A tyrosine on a strand of the DUF882 domain-containing protein from Undibacterium lay at the centre of the site examined here, beside a helix offering alanine, leucine, threonine and a second tyrosine. All structures and outcomes were computed rather than measured, with each effect judged by comparing predicted complexes.

Target sequence: MQRREFLKAMLIGCSSLGRPAVAQENRREPSVIWMSRGNEQYQFDIATQAGYLTAAYLLRDIRANRQGYPDIRLLKTVAWMQAWLALYGHHVRIDALSGLRTRETNQHTEKAAQNSCHLPDGQGVFRAIDFRTQTIPSDYLGKLAGLLKQGGVGIYQRNFIHIDTGAVIGHNGLPRIWTGA

Starting minibinder, 75 residues: MKRAKLLAAAKRYLKKLYGDDYEELIEEREFLDDNIARFIYRDPDGDRYELLAEWDDDLDDDDPYTILITVSEID

Co-folded model of the target and the binder:
């Protein structure tokens, strides 16, 4: 038995699944995320305060050592993508590469837009994550994210994607989906 | 020193979330075995959590930093 399957069995007893009627489980949106940043990894439930704080920590601006407030819709999008892949047999960790960027970090970031969704708003909320997985190509991840229509999607040949919860439709009247190198 | 590293990882996590007084929040701590430490804590709002700190055996043998922290609300 792979350790992830063993861990899932233990977590079922612990995280539980408290409840179920099976019909209730079918109505609950995904909220558990398995995510890394650098050499740290966590599994957490964004429906809990501890889970939200874990996401904020992992997605901090590491260069500036600053945390912000990840948009909950962004986190739900990540949870849905991970759960969707797991439904089809792909149990993948989200390897986060960037979340919050301070304006200084954004100015030092190649390809960064001046009004990037990585920048915090006036309430400290940021709305973007760059991530990859070990086994699912960015092309597939980007297509999956695009179907969710939660914001912009960037698909990068260096094998990561950007997702955000900004505008779904760009100024050109088309979905905000782009590719890069 | 596998157990000591599990404890250290869990304590770093709790300190990051709750500050220097995190030890006061811990209600139980135990080792399930040499690869798994289990903590029960209650956050300042009264919500209880289980934290599992575990060596992740799905990573390559050469990965020196393979502790997974899993946190779940309980009750």

In the starting model, the binder's fourth strand paired with the strand bearing target Tyr42, through backbone hydrogen bonds from binder Ile69 and Val71. The binder's first helix laid Tyr13, Lys16 and Leu17 against the target helix. Each trial was built on and compared with the best design so far, termed the reference, and replacements were carried forward only where stated.

Trial 1 combined Leu7→Val in the binder's first helix with Tyr41→Phe in its second strand. Leu7 had no persistent target contact, and Tyr41 only grazed target Ala50. The modelled interface improved, and both replacements entered the reference. Neither new residue engaged the target steadily, so the contacts did not explain the gain, and neither could be credited alone.

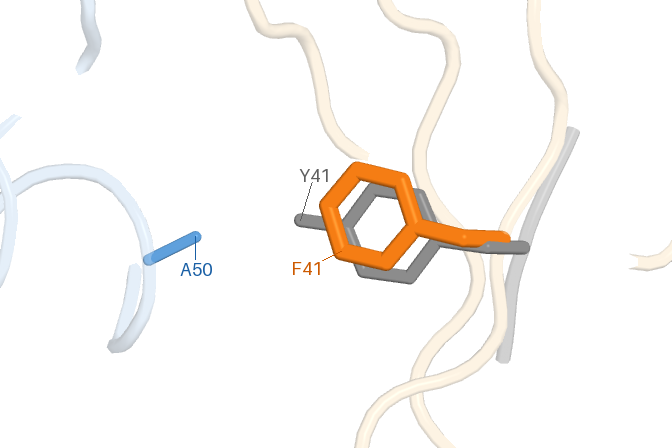
Binder Tyr41→Phe near target Ala50, with the old side chain in gray, the new one in orange and the target residue in blue. In every panel, a dashed line is a polar contact in that particular model; the discussion ignores those that don't recur across predictions.

In trial 2, Asp56→Glu lengthened a binder loop residue that hydrogen-bonded to target Gln41. The variant underperformed in silico. Glutamate kept both the charge and the hydrogen bond, leaving no evident cause, although the extra methylene may have suited the loop less well.

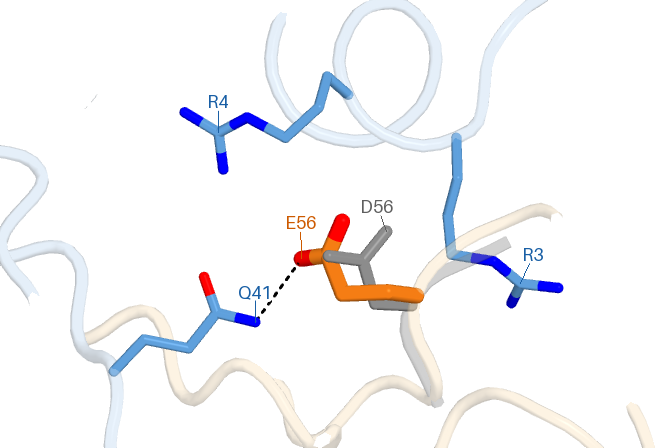
Binder Asp56→Glu with target Arg3, Arg4 and Gln41.

Trial 3 introduced Asp45→Asn in a binder loop, where the aspartate brushed target Gln49. Predicted affinity was essentially unchanged. The amide formed a hydrogen bond to Gln49, which perhaps did little more than replace bonds to water.

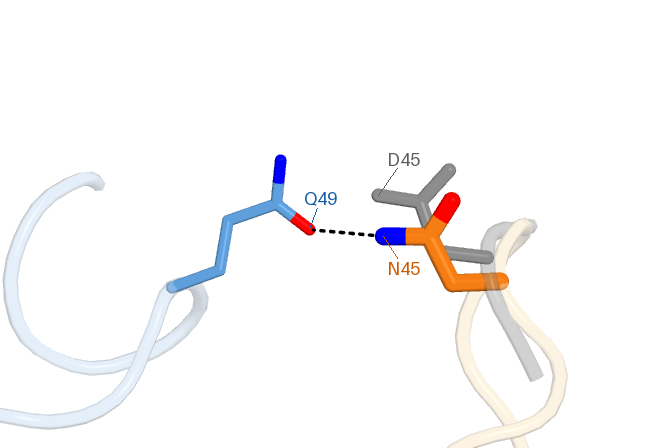
Binder Asp45→Asn beside target Gln49.

Trial 4 paired Tyr13→Trp in the binder's first helix with Leu68→Val in its fourth strand. Tyr13 had rested against target Tyr42 and Thr54, hydrogen-bonding to the latter, while Leu68 lay against target Gln41 and Tyr42. A large predicted loss followed, and the binder could no longer be placed reliably. The indole may have crowded the site, or valine may have left a gap, but the two effects were not separated.

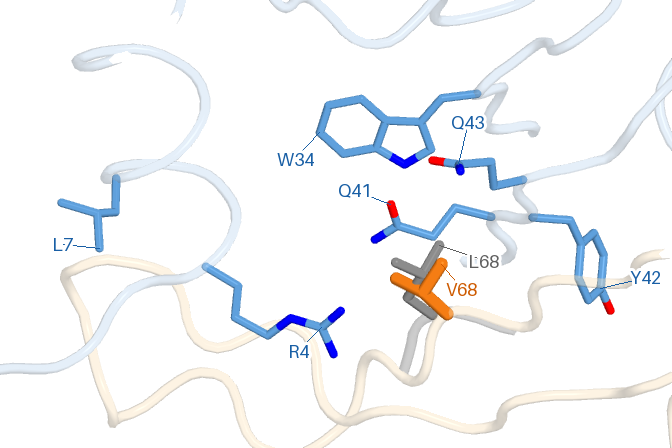
Binder Leu68→Val amid target residues including Trp34, Gln41, Tyr42 and Gln43.

Trial 5 joined Asp43→Leu in the binder's second strand to Val71→His in its fourth. Asp43 had marginal contact with target Gln49, and Val71 paired through its backbone with target Gln43. The modelled interface deteriorated sharply, leaving no dependable binding geometry. A bulky, polar histidine could have disturbed the strand pairing, though the leucine could also have been responsible.

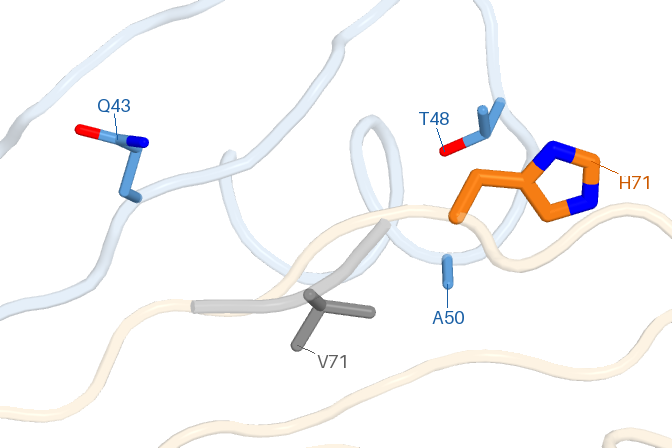
Binder Val71→His, with the variant superposed on the earlier design's pose, near target Gln43, Thr48 and Ala50.

In trial 6, Asn35→Leu altered a binder loop position that had no stable contact with the target. The modelled interaction became weaker. Leucine found no steady partner either, but the binder shifted on the target, suggesting an indirect effect. Asparagine tolerates turn conformations that leucine adopts less readily.

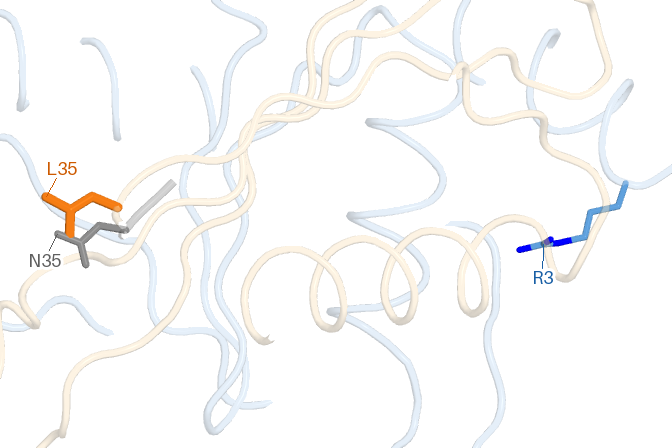
Binder Asn35→Leu with target Arg3.

Trial 7 tested Trp55→Tyr in the binder's third strand, at a residue whose backbone hydrogen-bonded to target Arg3. The variant matched the reference in silico. Tyrosine held no lasting target contact, while elsewhere binder Asp45 gained a hydrogen bond to target Gln49. The Arg3 contact was therefore probably dispensable, or its loss was offset.

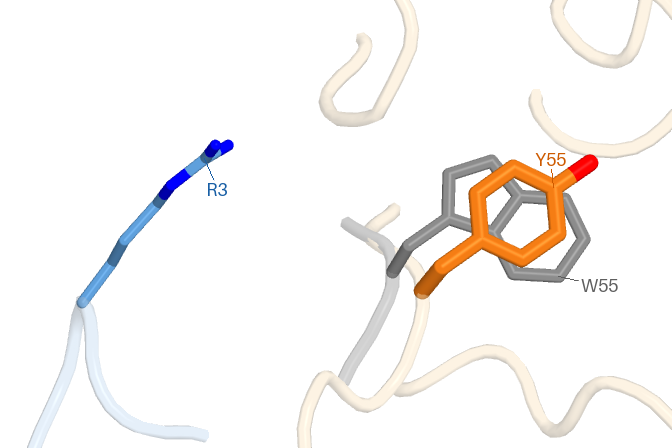
Binder Trp55→Tyr near target Arg3.

Trial 8 made the replacement Ala10→Ile in the binder's first helix, where alanine had no regular target partner. Predicted affinity was higher, and the variant became the reference. Isoleucine likewise made no steady contact, and the hydrogen bond from binder Asp56 to target Gln41 disappeared. The contacts thus offered no explanation, though the larger hydrophobic side chain may have improved packing within the binder.

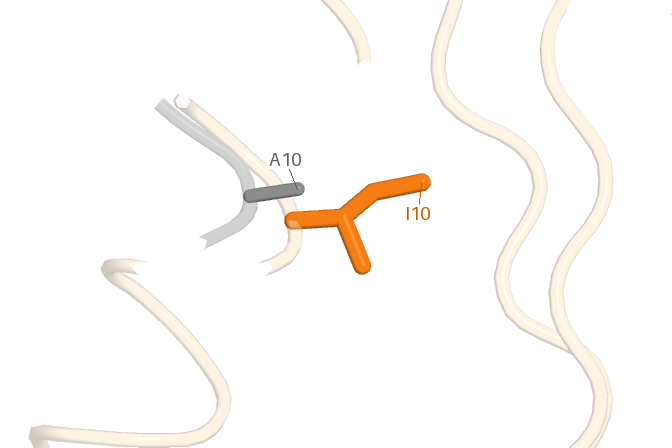
Binder Ala10→Ile, with no target residue near enough to be drawn.

Trial 9 applied Asp45→Asn to the updated reference, in which this binder aspartate still only skimmed target Gln49. There was no appreciable predicted gain or loss. As before, asparagine hydrogen-bonded to Gln49, illustrating that an added bond need not improve a modelled interface.

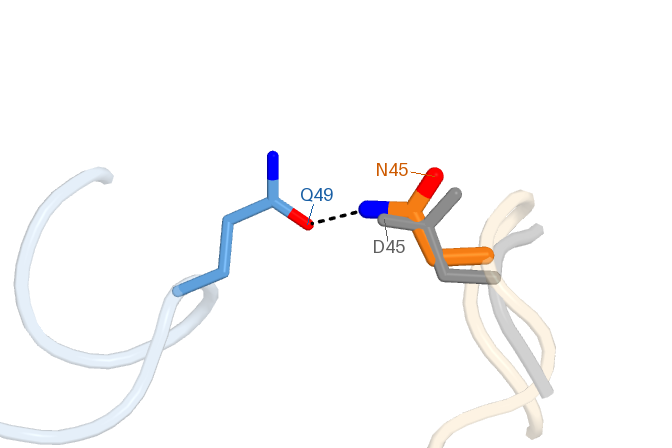
Binder Asp45→Asn and target Gln49.

In trial 10, Glu73→Gln removed a charge from the binder's fourth strand, where glutamate leaned on target Thr48. The modelled interaction remained about as strong. Glutamine preserved that packing, which presumably depended on shape more than on charge.

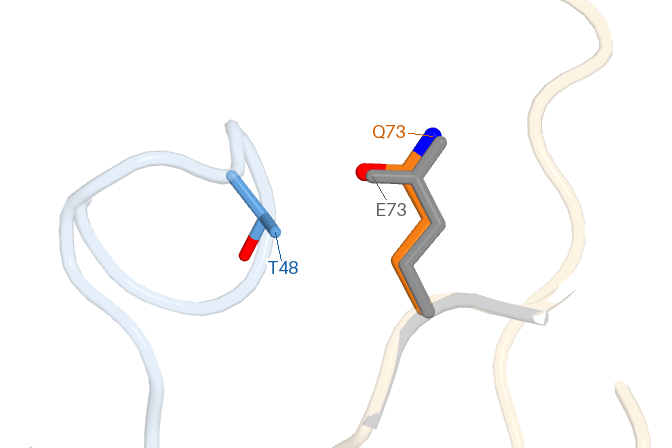
Binder Glu73→Gln beside target Thr48.

Trial 11 introduced Tyr13→Pro, replacing the binder ring that contacted target Tyr42 and Thr54. The variant underperformed severely in silico, and no trustworthy arrangement of the complex emerged. Proline lacks both the aromatic surface and a backbone amide hydrogen, so it probably removed packing and distorted the helix at once.

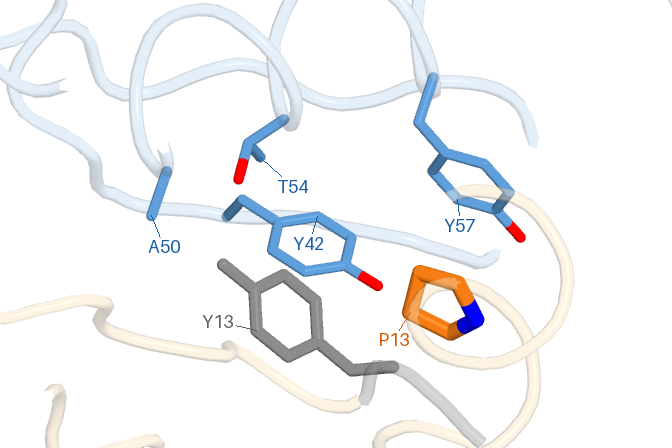
Binder Tyr13→Pro with target Tyr42, Ala50, Thr54 and Tyr57.

Trial 12 combined Leu17→Tyr in the binder's first helix with Asp45→Asn. Leu17 had nestled against target Leu53 and Tyr57, whereas Asp45 scarcely reached target Gln49. Predicted affinity was far lower, and the binder's placement became uncertain. Because Asp45→Asn alone had been neutral on this reference, the tyrosine was the likely cause, perhaps being too large and polar for the space leucine filled.

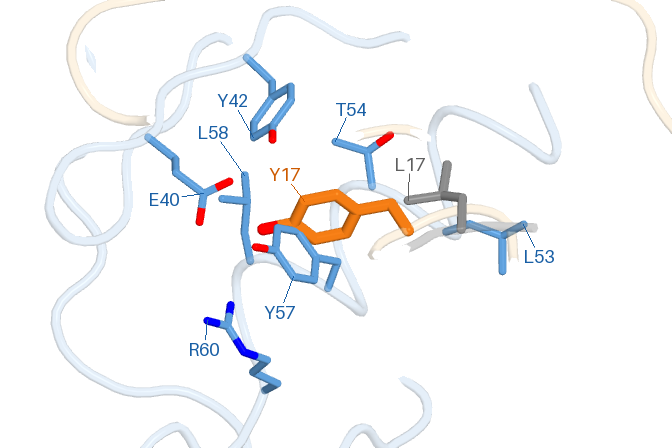
Binder Leu17→Tyr, with the variant superposed on the earlier design's pose, among target residues including Tyr42, Leu53, Thr54 and Tyr57.

In trial 13, Tyr13→Ser put a small hydroxyl side chain in place of the binder ring lying against target Tyr42 and Thr54. The modelled interaction became much weaker. Serine touched and hydrogen-bonded to Tyr42 but lost Thr54 altogether, suggesting that a polar contact could not substitute for a ring spanning the target's strand and helix.

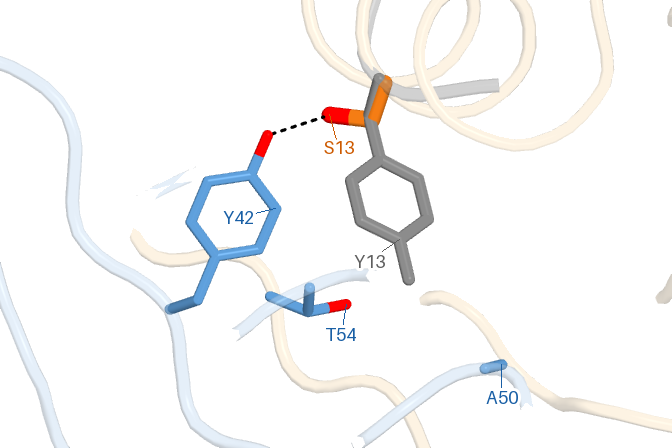
Binder Tyr13→Ser with target Tyr42, Ala50 and Thr54.

Trial 14 tested Asp45→His at the binder loop position that lightly touched target Gln49. The modelled interface neither improved nor deteriorated noticeably. Histidine made the same glancing contact, consistent with a peripheral position that accepted several polar side chains.

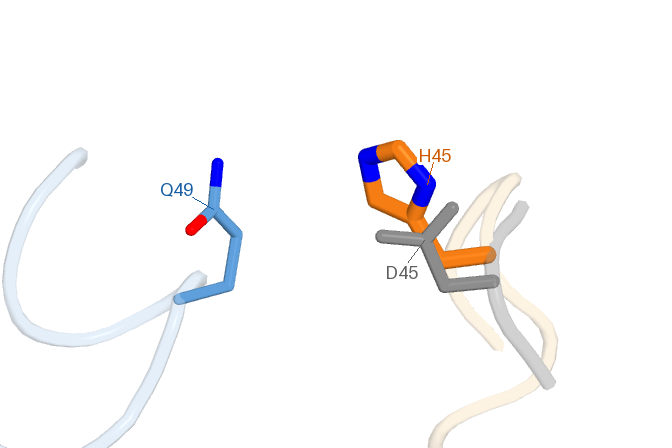
Binder Asp45→His beside target Gln49.

In trial 15, Leu59→Lys placed a positive charge in a binder loop, where leucine had no sustained target contact. The variant outperformed the reference in silico and succeeded it. Lysine did not engage the target steadily either, but the backbone of binder Ile67 gained a hydrogen bond to target Gln41. Lysine may have suited this aspartate-rich loop better, helping the adjoining strand settle against the target.

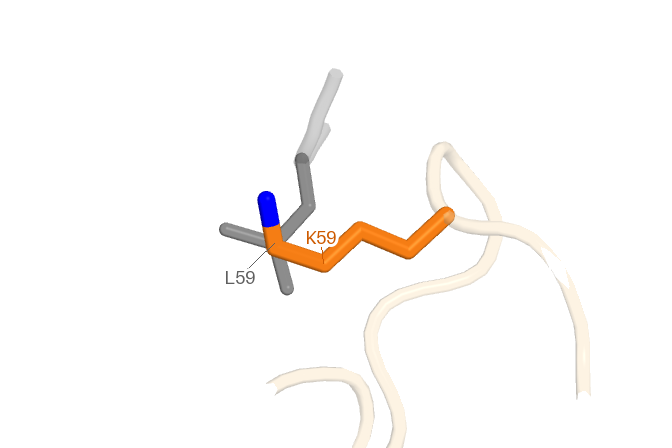
Binder Leu59→Lys, with the old binder superposed on the new pose and no target residue close enough to be drawn.

Trial 16 made the replacement Tyr13→Phe, deleting the hydroxyl that bonded to target Thr54 from the binder ring that lay on Thr54 and Tyr42. Predicted affinity stayed about the same. Phenylalanine retained both packing contacts without the hydrogen bond. Taken with the serine result, this implied that the ring mattered much more than its hydroxyl.

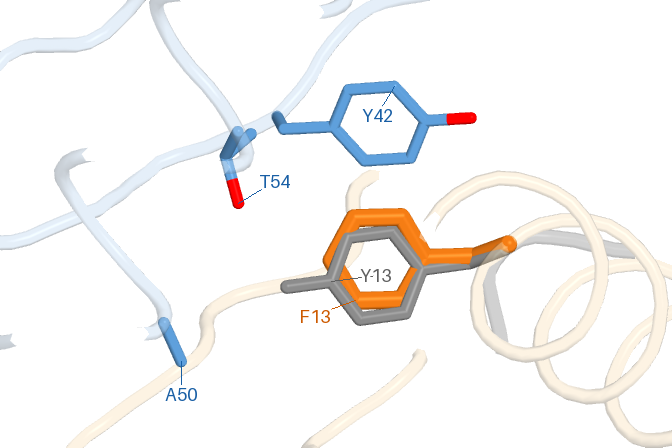
Binder Tyr13→Phe with target Tyr42, Ala50 and Thr54.

The best design overall was that of trial 15, carrying Leu7→Val, Ala10→Ile, Tyr41→Phe and Leu59→Lys. It far outperformed the starting design in silico, and its interface was predicted with confidence.

Final sequence: MKRAKLVAAIKRYLKKLYGDDYEELIEEREFLDDNIARFIFRDPDGDRYELLAEWDDDKDDDDPYTILITVSEID

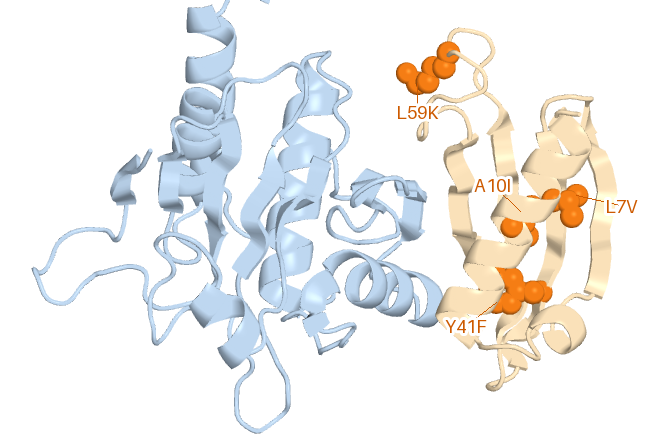
The whole final complex, with the target in pale blue, the binder in pale orange and side chains differing from the start as orange spheres.

Taken together, the predictions favored a binder that paired with the target's strand while covering the adjacent helix. In the final model, binder Ile69 and Val71 made backbone hydrogen bonds with target Gln43, and binder Leu68 lay against target Gln41 and Tyr42. Binder position 13 called for a tyrosine or phenylalanine ring bridging target Tyr42 and Thr54, and position 17 was better served by leucine than by tyrosine against target Leu53 and Tyr57. Binder Tyr49, on target Thr48 and Ala50, and binder Tyr65, on target Ser36, Asn39, Gln41 and Arg93, extended the interface but were never varied.

The predictions disfavored serine or proline at binder position 13, glutamate at 56 and leucine at 35, as well as the pairs Trp13 with Val68 and Leu43 with His71. Polar exchanges at binder positions 45 and 73 made little difference. Every predicted gain came from new residues without steady target contact, so the models favored preserving the central ring, aliphatic packing and strand pairing while refining the scaffold behind them.